Engineer: The binder covers a patch of helix, strand and loop on protein rrf2 from Thermodesulfobacteriota, a surface where charged side chains mix with hydrophobic ones. The binder is a nanobody, and both chains are numbered sequentially.

The target is: MKLSTRSRYGVRLILDLALHGHEGPVRLGVVAQRQGIGIKYLEQIIIPLKKANYVASVRGPKGGHMLTRPSEEITVGEIVKLMEGGLRLTRCINYPGECQRSDQCVTRILWKEATEAIHERLDSITFKELMNRSSSWDTPKACGLESEKP

The starting design is: QVQLVESGGGLVQAGGSLRLSCAASESLSNINLMGWFRQAPGPEREFVATIIIGNGNTYYRNSVKGRFTISRDNAKNTVYLQMNNMKPEDTAVYYCAAIRNPSYGDYDNYYYWGQGTQVTVSS

Predicted structure:
Amino acid sequence: MKLSTRSRYGVRLILDLALHGHEGPVRLGVVAQRQGIGIKYLEQIIIPLKKANYVASVRGPKGGHMLTRPSEEITVGEIVKLMEGGLRLTRCINYPGECQRSDQCVTRILWKEATEAIHERLDSITFKELMNRSSSWDTPKACGLESEKP
Amino acid sequence: QVQLVESGGGLVQAGGSLRLSCAASESLSNINLMGWFRQAPGPEREFVATIIIGNGNTYYRNSVKGRFTISRDNAKNTVYLQMNNMKPEDTAVYYCAAIRNPSYGDYDNYYYWGQGTQVTVSS
Repeated sequence: MKLSTRSRYGVRLILDLALHGHEGPVRLGVVAQRQGIGIKYLEQIIIPLKKANYVASVRGPKGGHMLTRPSEEITVGEIVKLMEGGLRLTRCINYPGECQRSDQCVTRILWKEATEAIHERLDSITFKELMNRSSSWDTPKACGLESEKP
Repeated sequence: QVQLVESGGGLVQAGGSLRLSCAASESLSNINLMGWFRQAPGPEREFVATIIIGNGNTYYRNSVKGRFTISRDNAKNTVYLQMNNMKPEDTAVYYCAAIRNPSYGDYDNYYYWGQGTQVTVSS
């Protein structure tokens, strides 16, 4: 299983809004600069976050984007699920009809349980907790050594 | 455009209760979410509570959980904030906020704001 750039950047976008939203709405260009993410890609990432009511816009010269609920009410797991369309170790967990043996496959039960454990762990981590972890570091930095492209 | 009118602000002693109302100019069936923000003397509005109209889910700032309750009355197109066991740090101008349901092809979730109502908690 590999988290997409979409999920990783979605998590970083929410985290940036949580870290810097106390000063008012945050412009997407400022997030792009701080996080080292292309502005056009962030414009695509924010759309599902707005649709799912995690992010709202504020009009005007002091406008920008802000979270619709506090960082302690948003888990890393729910953002990852939104951006990935669900986490799965194998296709047969989410699409049992695509495997002729799915009803009788004991290893599908194993992978389903492992997938649930990953979801539970990510769902146990709020963005408030992630903020607290990041504040024990001087400055959060973009992950990766090379430019990441979608 | 949705217009939001707050009422119910005022002076209350610490430990007391107050209920804010926010009447929307259109049916709540056209509203995605409604909620409350507050601004004390200082730089910015802080989140207090929100309700997702379609499913009834509620979210609260940690410092108000167990003391404040957000609710709605669909027949009156109104959202309420019941504030119990109030503390001096709850003193602020309280703003109602709403996001309308998205139009087809429109994904810009803009907040509409009320004018604000003053709440003062005396010790």

Analyst: All structures and binding outcomes here are computed predictions, with nothing measured. At the start, the binder's CDR3 pairs backbone to backbone with a target strand at Ser57. CDR1 meets target Asn53 and Thr68, while CDR2 and the framework reach target Arg69, Glu72 and Glu73.

Engineer: The first trial is N30S+I99V. How does it fare?

Analyst: It ranks higher than the start and becomes the reference, the best design so far, on which new mutations are made. Binder position 30 in CDR1 has no stable contact either way. In CDR3, Ile99 rests on target Ala56, which the shorter valine only grazes. These contacts do not explain the gain.

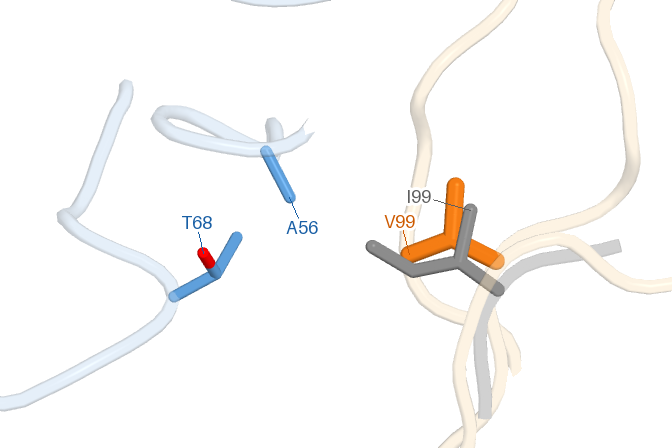
I99V beside target Ala56 and Thr68, with the old side chain gray, the new one orange and target residues blue. In every panel, a dashed line is a polar contact in that particular model; only those that persist from model to model count as bonds in the text.

Engineer: What about N32D+L33N in CDR1?

Analyst: That scores far below the reference. Binder Asn32 hydrogen-bonds to target Asn53, and Leu33 lies against target Asn53 and Thr68. The variant has no reliable pose. The added charge or the lost hydrophobic packing could be responsible.

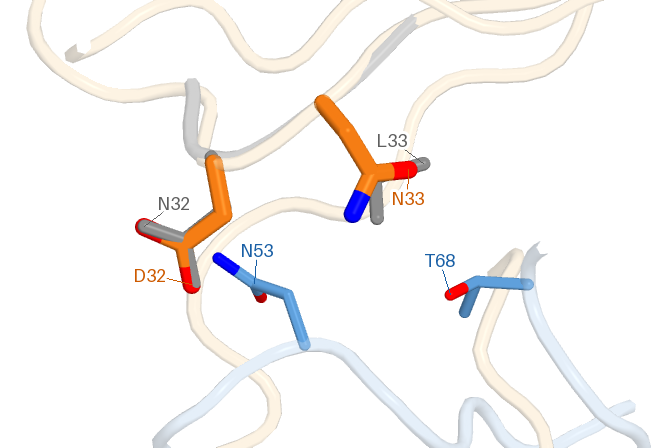
N32D+L33N laid onto the reference pose, near target Asn53 and Thr68.

Engineer: And Y110G+Y112K in CDR3?

Analyst: The calculation strongly disfavors it. Binder Tyr110 spreads over target Ser57, Val58 and Arg59, while binder Tyr112 just brushes that arginine. The variant cannot be placed with confidence, but glycine removes a broad ring, and lysine may bring like charges together.

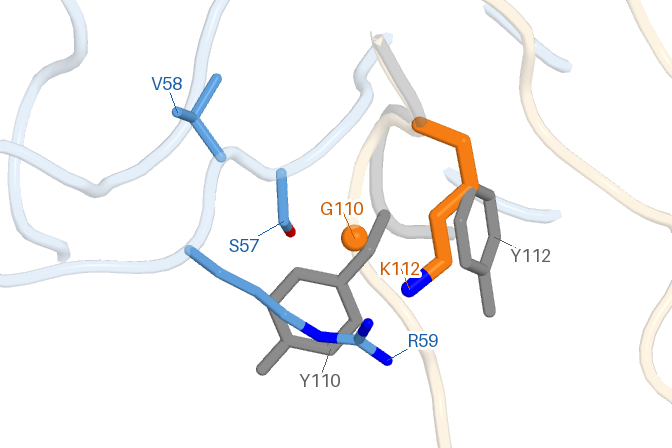
Y110G+Y112K laid onto the reference pose, near target Ser57, Val58 and Arg59.

Engineer: How does T50H+Y110S compare?

Analyst: It ranks far lower, with an uncertain pose. Binder Thr50 in CDR2 lightly touches target Thr68, where histidine may be too bulky. Serine probably cannot cover the target strand as binder Tyr110 does, though the two effects are not separated.

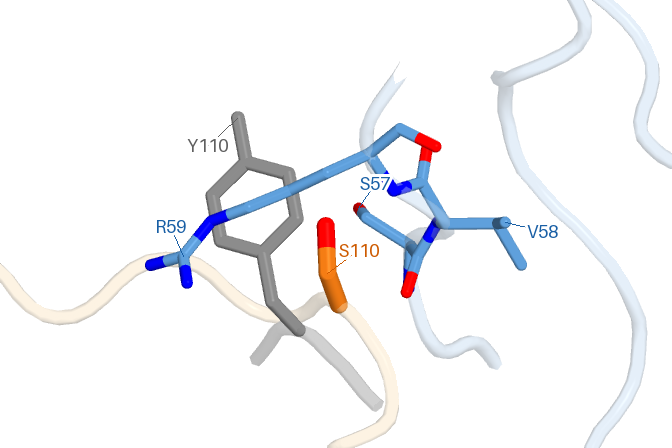
Y110S laid onto the reference pose, near target Ser57, Val58 and Arg59.

Engineer: What does N32I+N109V do?

Analyst: It is expected to reduce affinity greatly, and no dependable pose emerges. Binder Asn109 in CDR3 hydrogen-bonds to the backbone of target Lys50 and Val55, and binder Asn32 to target Asn53. Neither hydrophobic replacement can make side-chain hydrogen bonds, a plausible reason for the drop.

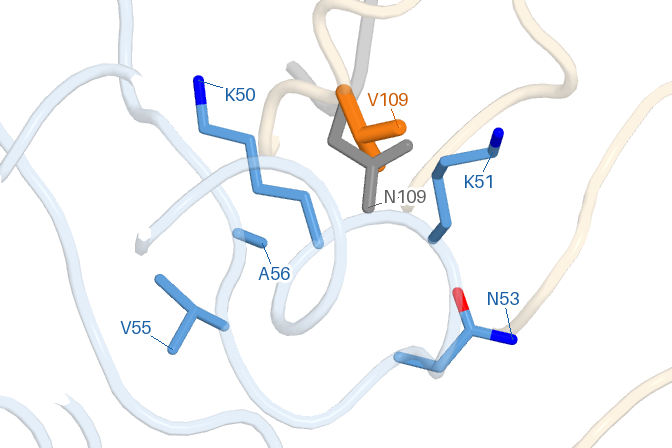
N109V among target Lys50, Lys51, Asn53, Val55 and Ala56.

Engineer: Where does Y104D+Y110F land?

Analyst: It scores below the reference. CDR3 position 104 has no lasting contact before or after. Binder Phe110 keeps target Ser57 and Arg59 but leaves Val58, and binder Asn109 gains a hydrogen bond to target Asn53. The ring seems to do much of tyrosine's job, although the hydroxyl may matter.

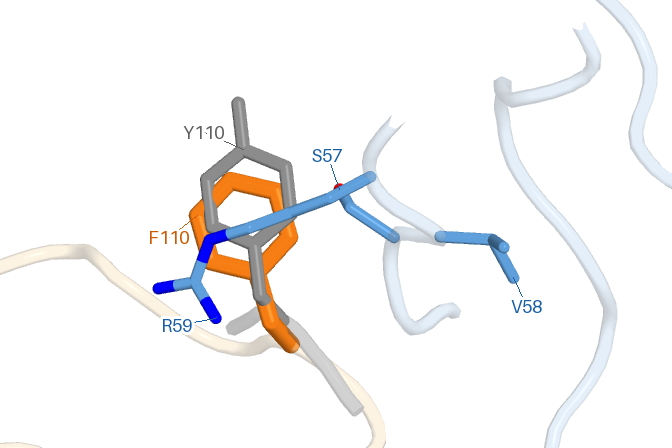
Y110F beside target Ser57, Val58 and Arg59.

Engineer: What happens with L33T+Y112F?

Analyst: It scores far below the reference, and its placement is unreliable. Threonine is shorter and more polar than binder Leu33, so it may fit poorly against target Asn53 and Thr68. Binder Tyr112 only skims target Arg59, but its mutation could contribute too.

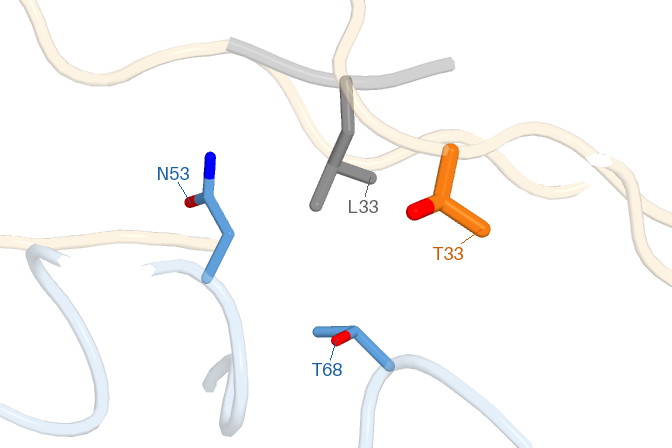
L33T beside target Asn53 and Thr68.

Engineer: And the trial with Y59K+Y111R?

Analyst: This pair is heavily disfavored by the calculation, with no trustworthy pose. Binder Tyr59 in CDR2 hydrogen-bonds to target Arg69 and presses on it and Glu73. Binder Tyr111 in CDR3 covers target Ala56 and Met66. Losing both rings may cost packing, and the new arginine would put a charge on a hydrophobic patch.

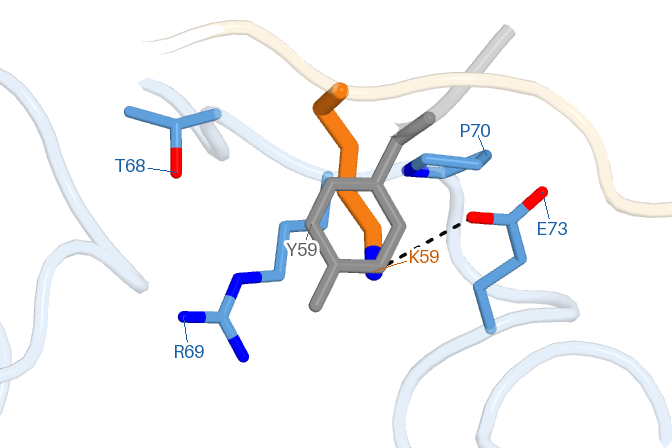
Y59K beside target Thr68, Arg69, Pro70 and Glu73.

Engineer: How about G54D+Y110F?

Analyst: It ranks lower. Binder position 54 in CDR2 makes no persistent contact in either form, and Phe110 again loses target Val58. Binder Thr50 gains a hydrogen bond to the target's Thr68 backbone and binder Asp108 a salt bridge to target Lys50, while Asn109 loses its bond to target Val55. Two declines sharing Y110F suggest that tyrosine is preferred, though neither isolates it.

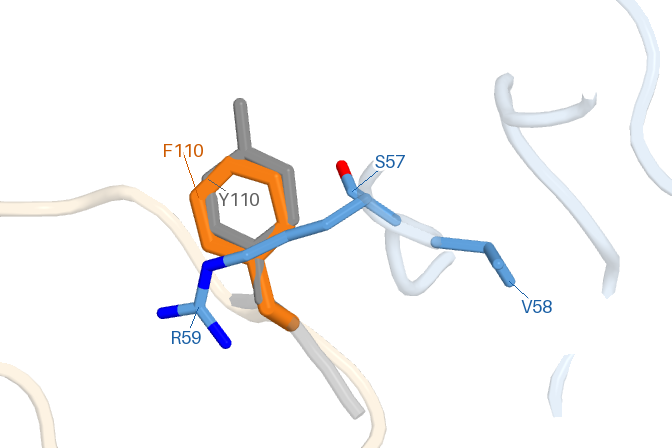
Y110F with target Ser57, Val58 and Arg59.

Engineer: What is the result for L33Y+Y110R?

Analyst: A large reduction in affinity is expected, and the pose is doubtful. Tyrosine may crowd the spot where binder Leu33 meets target Asn53 and Thr68. Arginine replaces binder Tyr110's ring with a positive charge beside target Arg59. Either could contribute.

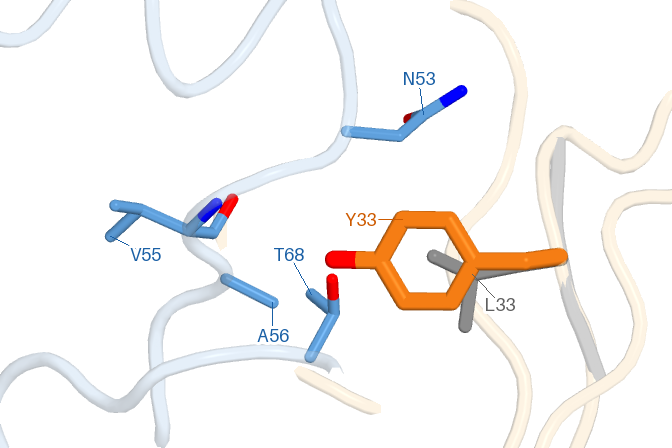
L33Y laid onto the reference pose, near target Asn53, Val55, Ala56 and Thr68.

Engineer: What comes of P102L+Y104R in CDR3?

Analyst: It scores above the reference, so both mutations are carried forward. Binder Pro102 has no stable contact, whereas Leu102 leans on target Lys50 and Lys51. Lysine's long hydrocarbon stem can suit leucine, and removing proline may also free the loop. Binder position 104 still has no regular partner, but an indirect contribution is possible.

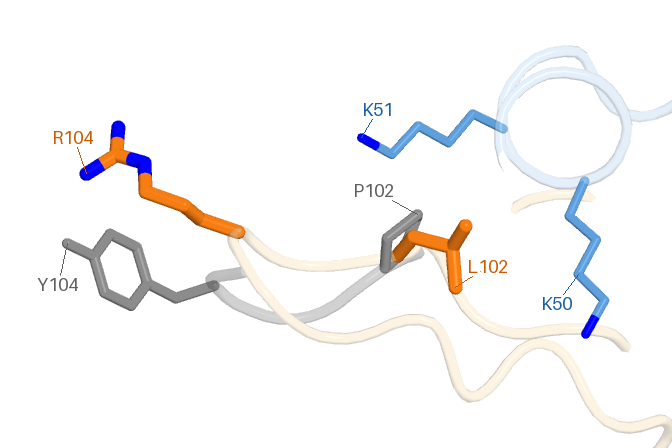
P102L+Y104R with target Lys50 and Lys51.

Engineer: And N101S+D106S, also in CDR3?

Analyst: The calculation favors it, making it the new reference. Neither position holds a target contact before or after. Elsewhere, binder Phe47, Tyr60 and Asn62 gain contacts with target Leu67, Glu73 and Glu72, respectively, while binder Glu44, Leu102 and Tyr110 lose target Glu23, Lys51 and Val58. The binder may settle differently, but the cause of the gain is unclear.

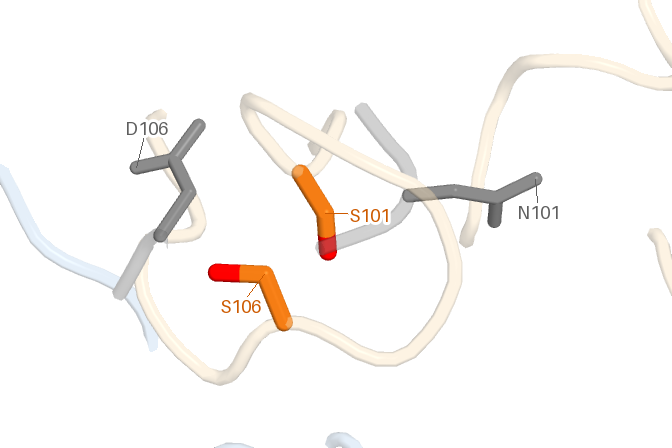
N101S+D106S with the old binder laid onto the new pose and no target residue close enough to draw.

Engineer: How does I52N+Y59M in CDR2 fare?

Analyst: It ranks far lower and cannot be placed reliably. Binder Ile52 only grazes target Arg69, whereas Tyr59 both lies against it and hydrogen-bonds to it. Methionine offers neither ring nor hydroxyl, which may matter.

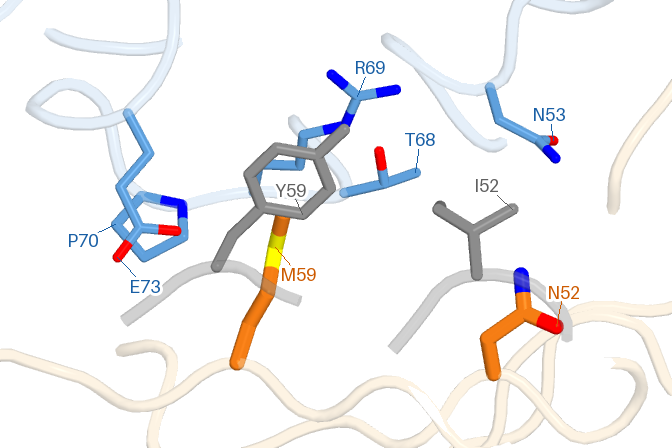
I52N+Y59M near target Asn53, Thr68, Arg69, Pro70 and Glu73.

Engineer: What about I52Q+Y59E at the same positions?

Analyst: That also scores far below the reference, with an uncertain pose. Glutamate could pair with target Arg69 but would also approach target Glu73. With positive, neutral and negative replacements all in losing pairs, binder Tyr59's shape and hydroxyl may count for more than charge.

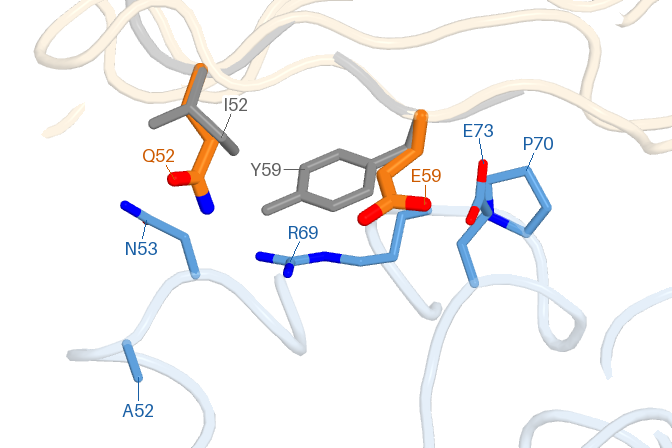
I52Q+Y59E laid onto the reference pose, near target Asn53, Arg69 and Glu73.

Engineer: And Y59L+Y107F?

Analyst: The calculation strongly disfavors it and gives no dependable pose. Binder Tyr107 in CDR3 lies on the target helix at Ile47, Lys50 and Lys51. Phenylalanine keeps that ring, while leucine lacks binder Tyr59's ring and hydroxyl. The latter is the bigger chemical change, but neither is isolated.

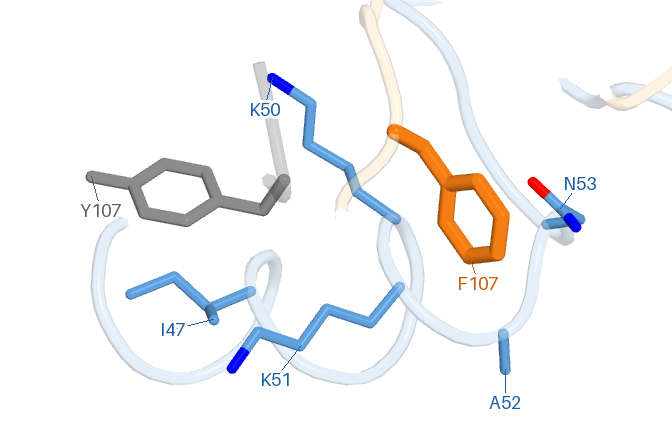
Y107F laid onto the reference pose, near target Ile47, Lys50 and Lys51.

Engineer: What does T50N+I52T do in CDR2?

Analyst: It ranks much lower. Binder Asn50 keeps threonine's hydrogen bond to the target's Thr68 backbone, and position 52 trades a light touch on target Arg69 for one on Asn53. In the framework, Phe47 loses target Leu67 and Thr68, and binder Glu44 shifts from target His22 to Glu23. The lost framework packing may explain the drop.

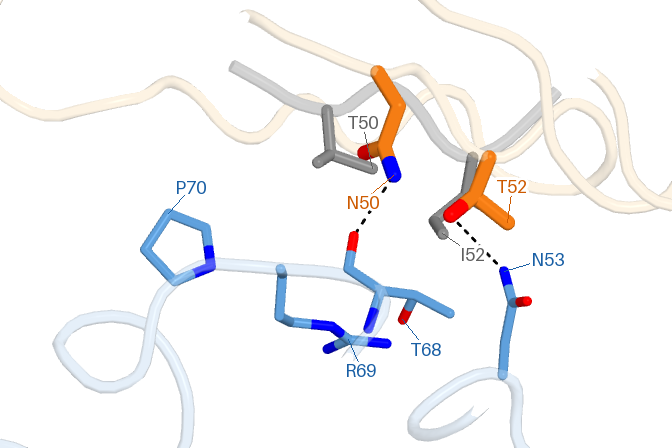
T50N+I52T beside target Asn53, Thr68, Arg69 and Pro70.

Engineer: How does V99I+Y107G compare?

Analyst: It is expected to reduce affinity sharply, and its pose is unreliable. Binder Val99 now rests on target Ala56, as isoleucine does in the starting design. Glycine removes binder Tyr107's ring from the target helix, a plausible but unproven cause.

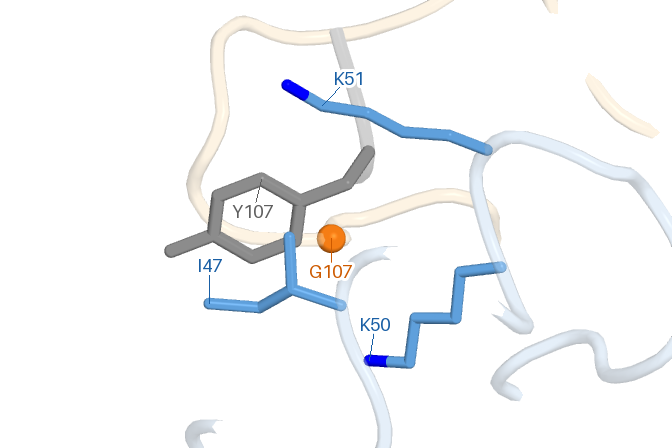
Y107G beside target Ile47, Lys50 and Lys51.

Engineer: And N57D+L102P?

Analyst: It scores far below the reference, with no trustworthy placement. Binder Asn57 in CDR2 has no lasting contact, and Leu102 now only brushes target Arg59, so contacts explain little. Proline may constrain the altered loop, although earlier designs accommodate it, and the new charge could also matter.

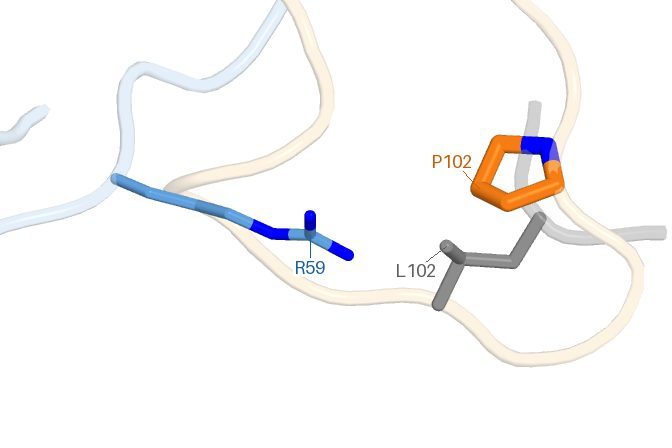
L102P laid onto the reference pose, near target Arg59.

Engineer: Which design is best overall?

Analyst: The one carrying N30S+I99V+N101S+P102L+Y104R+D106S. It ranks far higher than the start, and its predicted interface is confident.

Its sequence is: QVQLVESGGGLVQAGGSLRLSCAASESLSSINLMGWFRQAPGPEREFVATIIIGNGNTYYRNSVKGRFTISRDNAKNTVYLQMNNMKPEDTAVYYCAAVRSLSRGSYDNYYYWGQGTQVTVSS

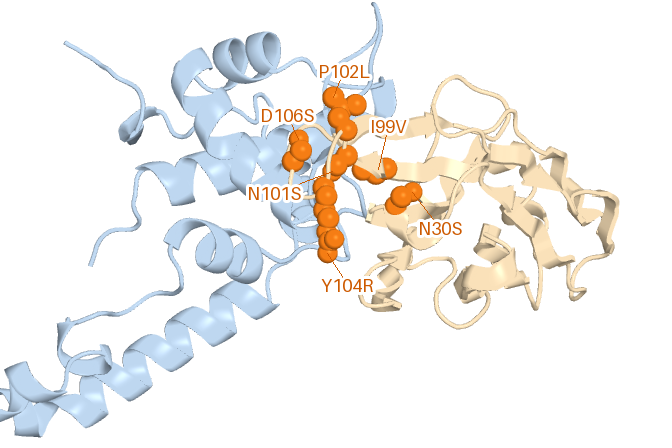
The final complex, target pale blue and binder pale orange, with side chains that differ from the start as orange spheres.

Engineer: What does this target want from a binder?

Analyst: The predictions favor a CDR3 that pairs its backbone with target Ser57, with a hydrogen-bonding asparagine at binder position 109 and tyrosines around it: Tyr107 on the target helix, Tyr110 by target Arg59, and Tyr111 over target Ala56 and Met66. They also favor polar Asn32 and medium-sized, hydrophobic Leu33 in CDR1, and the ring and hydroxyl of binder Tyr59 against target Arg69. Framework Phe37, Phe47 and Trp113 add aromatic packing, and binder Lys65 forms a salt bridge with target Glu73.

Pairs that remove those tyrosines, resize Leu33, strip the asparagines' hydrogen bonds or alter binder Thr50 and Ile52 are disfavored. The predicted gains come mostly with mutations at CDR3 positions that have little direct contact, though no single mutation can take the credit.